Researcher: The target is a SpoIIIAH-like family protein from an unclassified Clostridium.

Target sequence: MRAKNREALNALINNENLDASAKEAAVQDMLALNAIAEKENAAETLLMAKGFADPVVSITDGKVDVVVNAPSITDPQRAQIEDIVKRKTEISAENIVISLLNLGD

Starting binder sequence: SNLSDSEKFSLLYSKELQRAYQNPEELKEILEKVEKLYEKAKEAFEKGKFDPEFGEDMLERFKILIAILEELIKEYEAQ

Computed backbone of the complex, before any changes:
């Protein structure tokens, strides 16, 4: 999906019939999508490194949904997830929702 | 949390698909992970750990994701 967005952006940038303003807007849209994905991936990678299983970090409209494969998490683990996600996404804890999906440990 | 099990699984499904499209060099690793998750989830479902409607949908979506990953691997290796 993001690779397809990069291909579409490249085709748009190379279109000589578009004015500079339209090209700049398309470039800014692509950069924003990539930046969101990079933050999600960075948070997920660090969560995995800290031992959380199958983490999903999804940023939508300034809010974050976090899903972890576990039957439960402790209060220290919840605080750790919040800290990691805040640092990587720059979104504050009141906009972070942590959910558990236990797929069979 | 206010997310249903179906919504949580949808986020996981979407993330694995996103990783597959963005990181084709990792496709076999992603497939192996998804297959392991599928087997664990199937065993848990057989033990009655999921709502039947959710569990059936989840296992079906796992099978779909595995088929997509296998096709992407074939396409990547054909290049």
């Amino acid at each position: 999906m993001r690779a397809k967005n990069r291909e579409a952006l490249n085709a748009l940038i190379n279109n000589e019939n578009l004015d500079a303003s339209a090209k700049e807007a398309a470039v800014q849209d692509m950069l924003a999508l990539n930046a969101i994905a990079e933050k999600e991936n960075a948070a997920e990678t660090l969560l995995m490194a800290k031992g959380f299983a199958d983490p999903v970090v999804s940023i939508t409209d300034g809010k974050v949904d976090v899903v972890v494969n576990a039957p439960s998490i402790t209060d220290p683990q919840r605080a750790q997830i919040e800290d990691i996600v805040k640092r990587k996404t720059e979104i504050s804890a009141e906009n972070i929702v942590i959910s558990l999906l236990n797929l069979g440990d | 949390s206010n997310l249903s099990d179906s919504e949580k699984f949808s986020l996981l499904y979407s993330k694995e698909l996103q990783r597959a499209y963005q990181n084709p060099e990792e496709l076999k690793e992603i497939l192996e992970k998804v297959e392991k998750l599928y087997e664990k989830a199937k065993e848990a479902f057989e033990k009655g750990k999921f709502d039947p409607e959710f569990g059936e949908d989840m296992l079906e979506r796992f099978k779909i994701l595995i088929a997509i990953l296998e096709e992407l691997i074939k396409e990547y290796e054909a290049q």

All structures and binding outcomes here are computed predictions, with nothing measured.

What happens with L37H, in the binder's second helix?

Modeller: It ranks worse than the starting design, which remains the incumbent. Leucine rests against the target's D54, whereas histidine only grazes D54 and N69. The binder shifts, its D5 leaves the target's L101, and its A41 loses a backbone hydrogen bond with L103. The polar ring probably fits this spot less well.

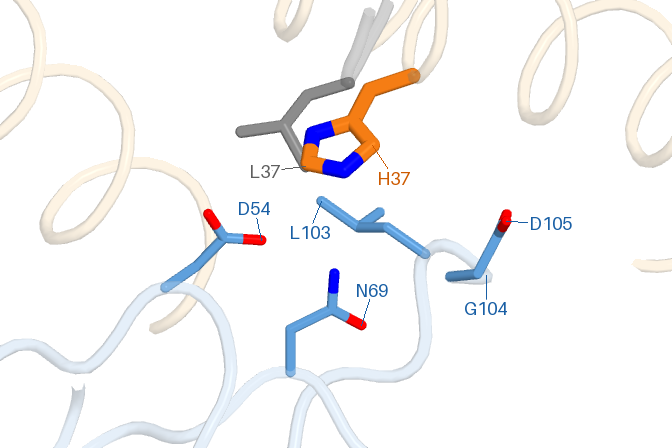
L37H near the target's D54 and N69, with the old side chain gray, the new one orange and target residues blue. Here and below, any dashes link polar atoms that lie close in one sampled model; the text goes by what most predictions agree on, which may be fewer bonds.

Researcher: How about N2P and F50Y, in binder loops, together with R61A in the third helix?

Modeller: That design comes out ahead in the prediction and becomes the incumbent. F50 lay against the target's L103, while tyrosine, with its added hydroxyl, hydrogen-bonds to the backbone of N102 and G104. P2 brushes the target's V97 and S99, which asparagine did not hold, and position 61 has no lasting contact either way.

The pose moves, bringing the binder's A44 against target G104 and its K49 into hydrogen bonds with N102, while the binder's D5 and A41 lose their hold on L101 and L103. The tyrosine is a plausible contributor, but the edits arrive together, so none can take the credit.

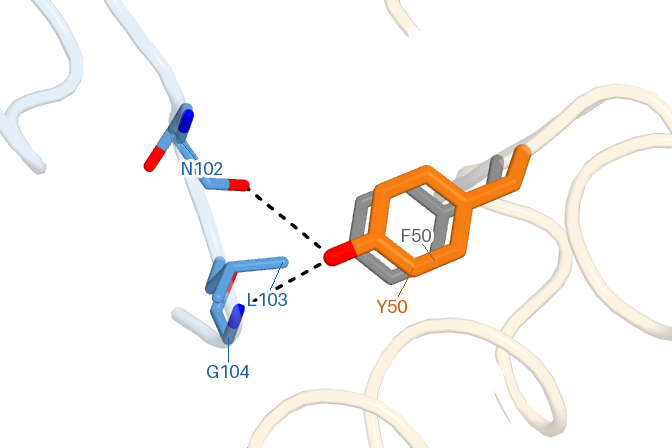
F50Y beside the target's N102, L103 and G104.

Researcher: What about combining L3Q, R19K and A44S?

Modeller: It ranks far worse, with no reliable placement on the target. In the incumbent, L3 leans on the target's D65 and S99 and hydrogen-bonds to S99 through its backbone. The binder's R19 forms a salt bridge with target E44, and its A44 sits against G104. Any of these could be disturbed, and the effects cannot be separated.

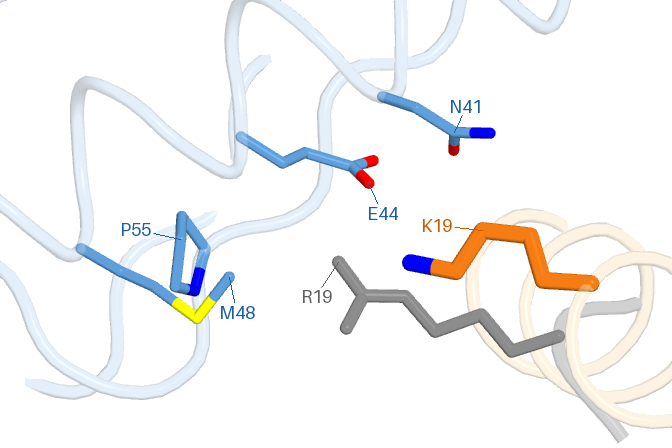
R19K, overlaid on the earlier pose, near the target's N41 and E44.

Researcher: And P2I, at the binder's N-terminal end?

Modeller: It ranks about the same, so proline stays. Its light touch on the target's V97 and S99 disappears with isoleucine, which suggests that this contact contributes little.

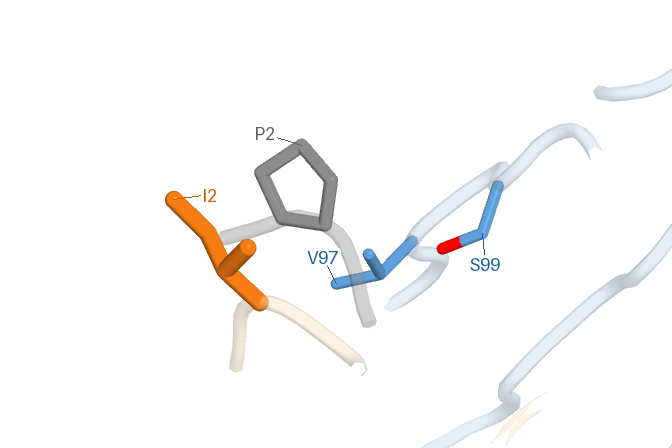
P2I beside the target's V97 and S99.

Researcher: Suppose K8S and K15W, in the first helix, are combined with A41W in the second.

Modeller: The design comes out far behind in the prediction, without a dependable pose. K8 lies across the target's V67, S99, L100 and L101 and hydrogen-bonds to the L100 backbone. K15 forms salt bridges with the target's E40 and E44 and touches V56, while A41 just reaches G104. Tryptophan cannot replace those salt bridges and may crowd position 41, but no single edit can be blamed.

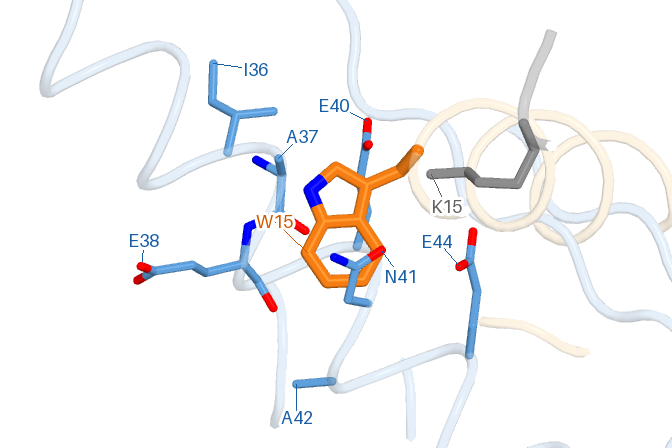
K15W, overlaid on the earlier pose, near the target's E40, N41 and E44.

Researcher: How does L11I fare, in the first helix?

Modeller: It ranks far worse. Leucine lightly touches V56, S58, D65 and V67 on the target's strands, and isoleucine presses against V56 and D65. The binder's K15 gains a hydrogen bond to target N41, but its K33 loses a salt bridge to D54, and its A44 and K49 lose contacts with G104. Branching closer to the backbone may change how the helix sits, at a cost elsewhere.

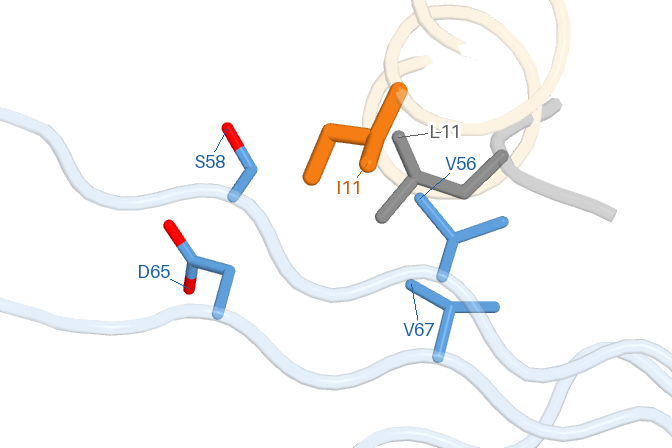
L11I among the target's V56, S58, D65 and V67.

Researcher: What does K49R do in the loop after the second helix?

Modeller: It comes out level with the incumbent and is not kept. Lysine hydrogen-bonds to the target's N102 and to the backbone of N102 and G104. Arginine keeps the charge but only skims those residues, and the binder's A44 leaves G104. Those particular bonds appear dispensable.

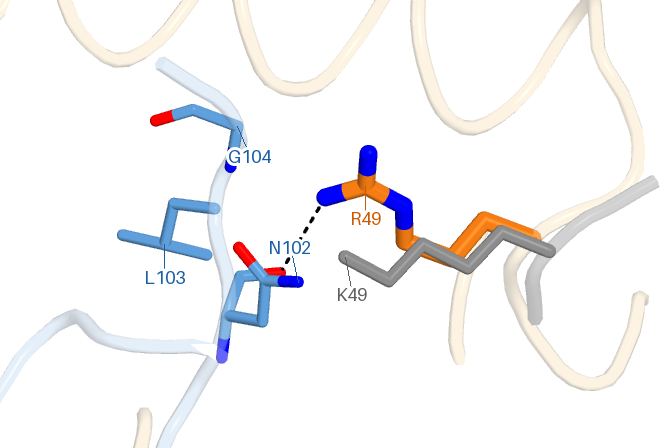
K49R beside the target's N102, L103 and G104.

Researcher: And R19P, in the first helix?

Modeller: This design ranks far worse, and its position on the target is uncertain. Proline cannot make arginine's salt bridge to the target's E44. It also lacks the backbone NH that a helix uses for hydrogen bonding, so lost charge, a distorted helix or both could be responsible.

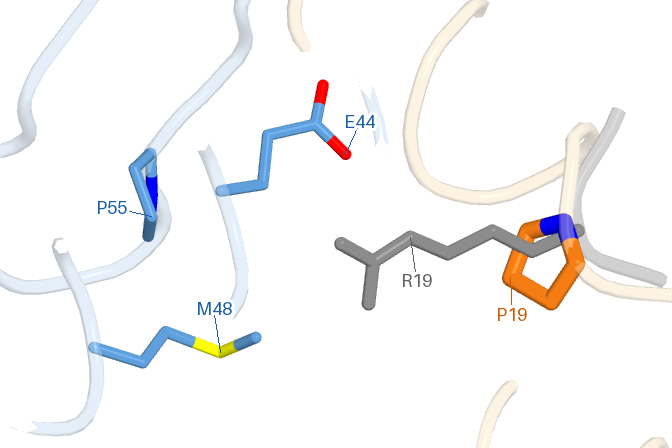
R19P, overlaid on the earlier pose, near the target's E44, M48 and P55.

Researcher: What about P2S?

Modeller: The ranking is essentially unchanged, and the incumbent stands. Like isoleucine, serine gives up the faint contact with the target's V97 and S99. With both a hydrophobic and a small polar replacement tolerated, this position looks permissive.

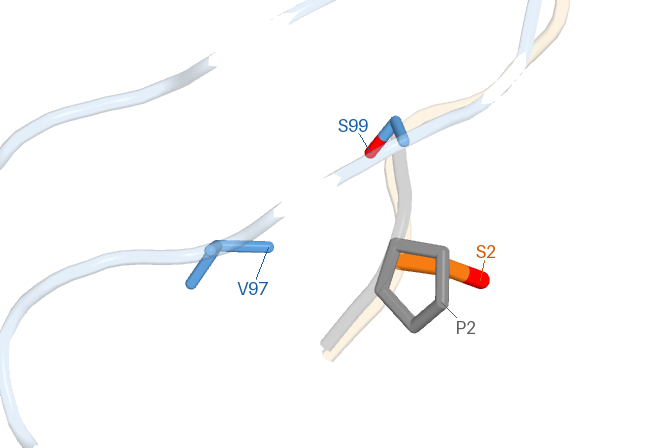
P2S beside the target's V97 and S99.

Researcher: How does A41H do by itself?

Modeller: It comes out far behind in the prediction, and no convincing pose emerges. Alanine sits at the edge of contact with the target's G104. There may be too little room for a ring beside that loop, which would also fit the result for the design containing A41W.

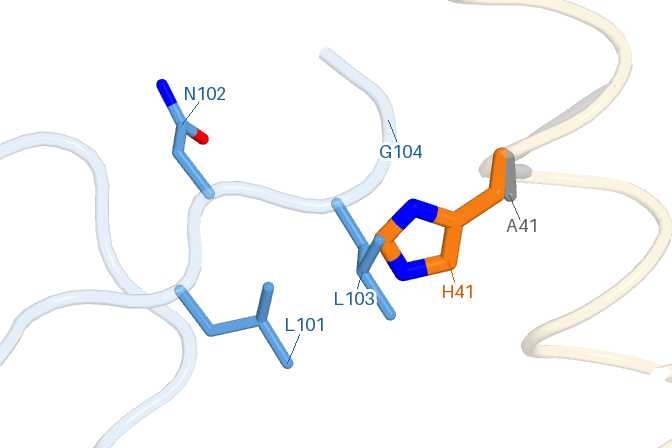
A41H, overlaid on the earlier pose, near the target's L101, N102, L103 and G104.

Researcher: And L3F, just ahead of the first helix?

Modeller: That ranks far worse, with no trustworthy model of the complex. Leucine lies against the target's D65 and S99, its backbone bonded to S99. Phenylalanine is also hydrophobic, but larger and flatter. Since the design containing L3Q also fell behind, leucine's shape may matter here.

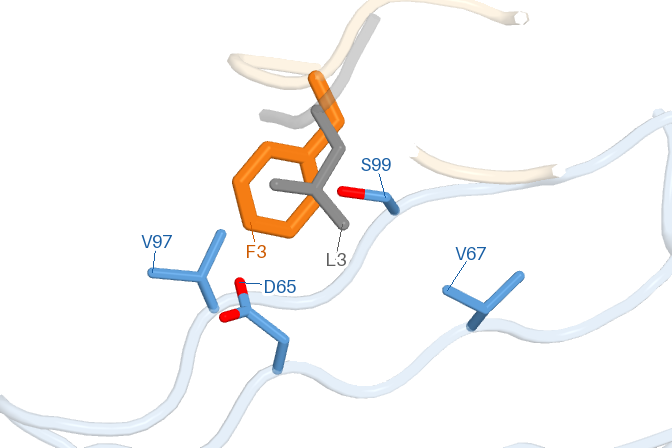
L3F, overlaid on the earlier pose, near the target's D65, V67, V97 and S99.

Researcher: What happens with A41S?

Modeller: It ranks better and takes over as the incumbent. Alanine grazed the target's G104, and serine grazes both L103 and G104. A small polar side chain may suit this loop where the bulky ones do not, but so small a change in contacts does not really explain the gain.

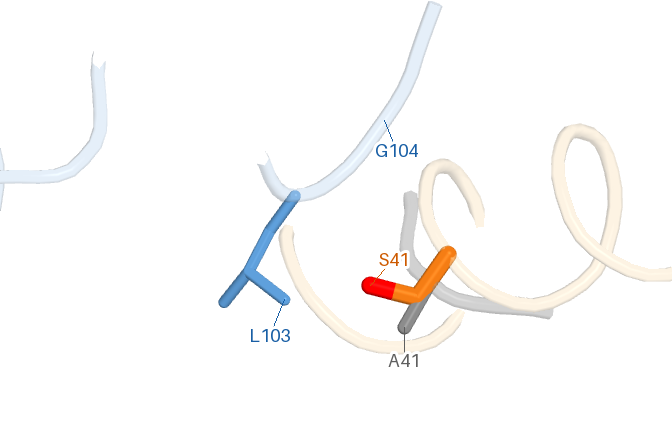
A41S beside the target's L103 and G104.

Researcher: How about Y50T?

Modeller: It comes out behind in the prediction, so tyrosine stays. Threonine has a hydroxyl too, but is probably too short to reach the backbone of the target's N102 and G104, and it makes no lasting contact. The pose shifts, the binder's A44 leaves G104, and its K49 loses the hydrogen bonds to N102. Tyrosine may therefore help hold its neighbours against this loop.

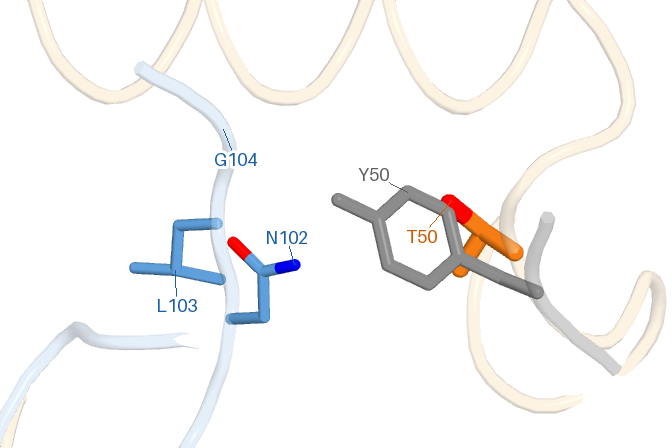
Y50T near the target's N102, L103 and G104.

Researcher: What does K8A do?

Modeller: It ranks better, giving a new incumbent. Alanine keeps contact with the target's V67 and L101 but gives up lysine's reach to S99 and L100, including the hydrogen bond. The binder shifts, so that its P2 settles against target S99 and its L3 regains the backbone hydrogen bond there. A short nonpolar side chain may let the helix sit more comfortably on this hydrophobic patch. It also cautions against blaming the earlier K8S design on the loss of lysine.

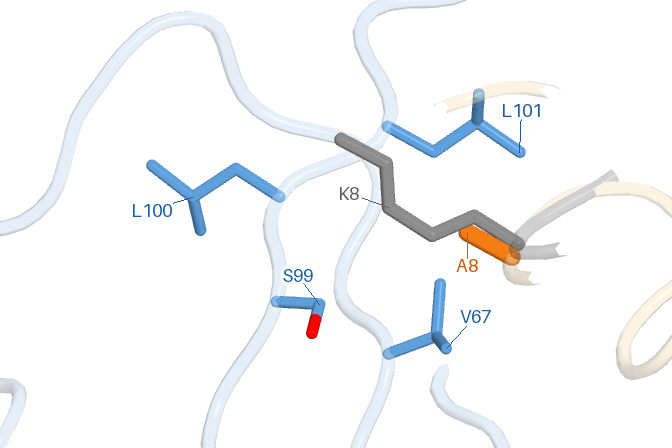
K8A beside the target's V67, S99, L100 and L101.

Researcher: And M58Y, in the third helix?

Modeller: The design ranks far worse. Methionine brushes the target's L103, while tyrosine makes no consistent contact. The binder's F9, L12 and K40 gain contacts with the target's L103, L101 and D54, respectively, but its P2, L12 and K33 lose their packing against S99, V56 and D54. The ring may disturb how the binder's helices fit together, though this exchange of contacts does not explain the size of the drop.

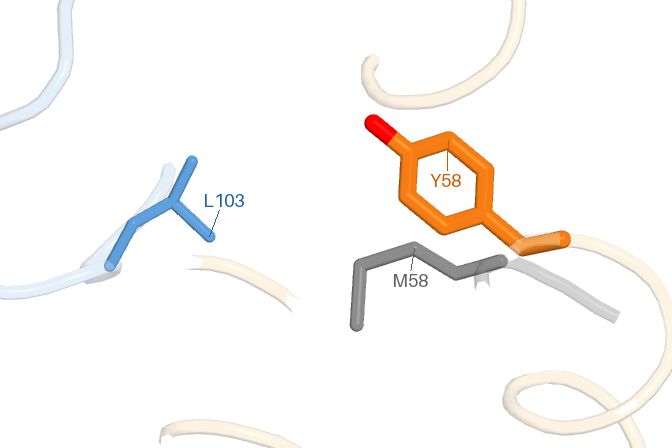
M58Y near the target's L103.

Researcher: What about L11S?

Modeller: It comes out far behind in the prediction, with no well-defined binding pose. In the incumbent, leucine rests on the target's S58, and serine removes most of that nonpolar bulk. Isoleucine also ranked far worse, so the position seems to need leucine's shape as well as its hydrophobicity.

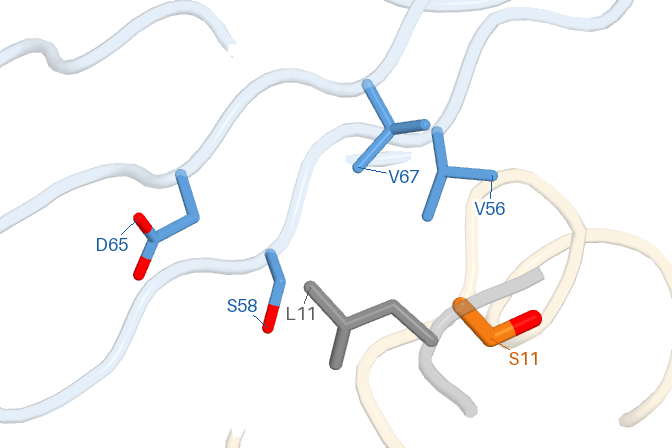
L11S, overlaid on the earlier pose, among the target's V56, S58, D65 and V67.

Researcher: How does K49Q compare?

Modeller: It ranks about level, and lysine is retained. Of lysine's bonds to the target's N102 and G104, glutamine keeps only the one to the N102 backbone. The binder's A44 leaves G104, while its S41 gains hydrogen bonds to the target's L103 backbone, perhaps compensating. A positive charge seems unnecessary at position 49.

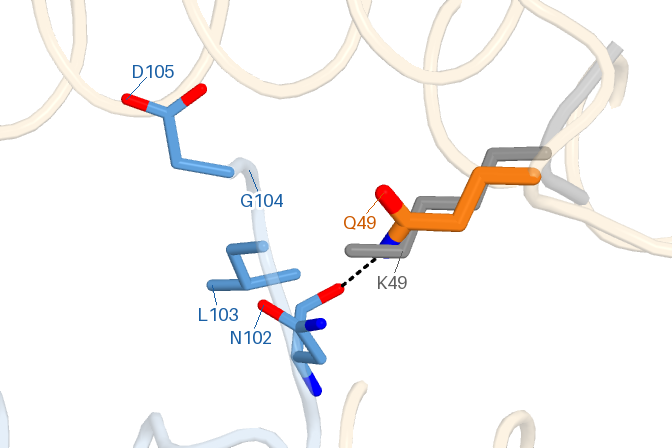
K49Q beside the target's N102, L103 and G104.

Researcher: And D5E, early in the first helix?

Modeller: It comes out neither ahead nor behind, leaving the incumbent in place. Aspartate skims the target's L100 and L101, and the longer glutamate skims only L101. The binder's L12 gains contact with L101 as its P2 leaves S99. Either acid seems acceptable at this marginal contact.

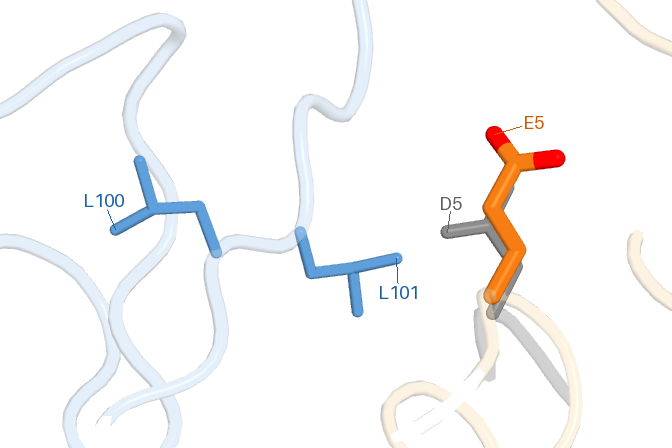
D5E beside the target's L100 and L101.

Researcher: Which design is best overall?

Modeller: The one carrying N2P, K8A, A41S, F50Y and R61A. It ranks far better than the starting design, and its interface is predicted with confidence.

Final binder sequence: SPLSDSEAFSLLYSKELQRAYQNPEELKEILEKVEKLYEKSKEAFEKGKYDPEFGEDMLEAFKILIAILEELIKEYEAQ

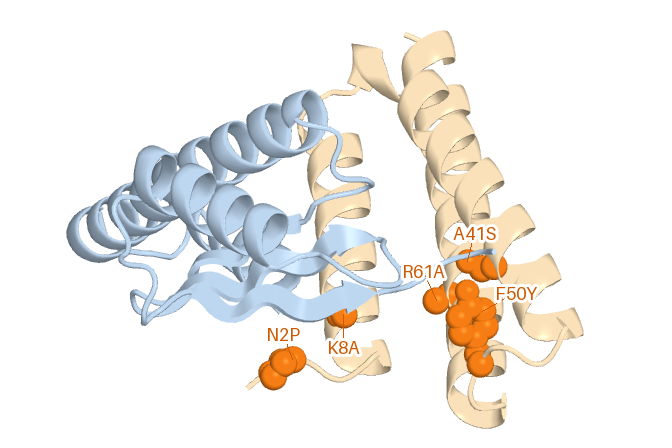
The final complex, with the target pale blue, the binder pale orange and side chains that differ from the start as orange spheres.

Researcher: What does this target want from a binder?

Modeller: The predictions favor well-fitted nonpolar side chains along the target's strands. The binder's L3 meets D65 and S99, A8 meets V67 and L101, F9 meets L101, L11 meets S58, and L12 meets V56. Leucine is preferred at positions 3 and 11, and alanine ranks above lysine at 8.

Beside this patch, positive side chains complement the target's acids. The binder's K15 pairs with E40 and E44, R19 with E44, and K33 with D54, against which the binder's L37 also rests. No edit isolates the value of these charges.

At the target's N102 to G104 loop, the predictions favor a small residue at binder position 41, serine being the best tried, and a tyrosine at 50 that reaches the backbone, with the binder's A44 against G104. Binder positions 2, 5 and 49 tolerate the alternatives tried.

They argue against rings at binder positions 3, 37, 41 and 58, isoleucine or serine at 11, proline at 19 and a short side chain such as threonine at 50.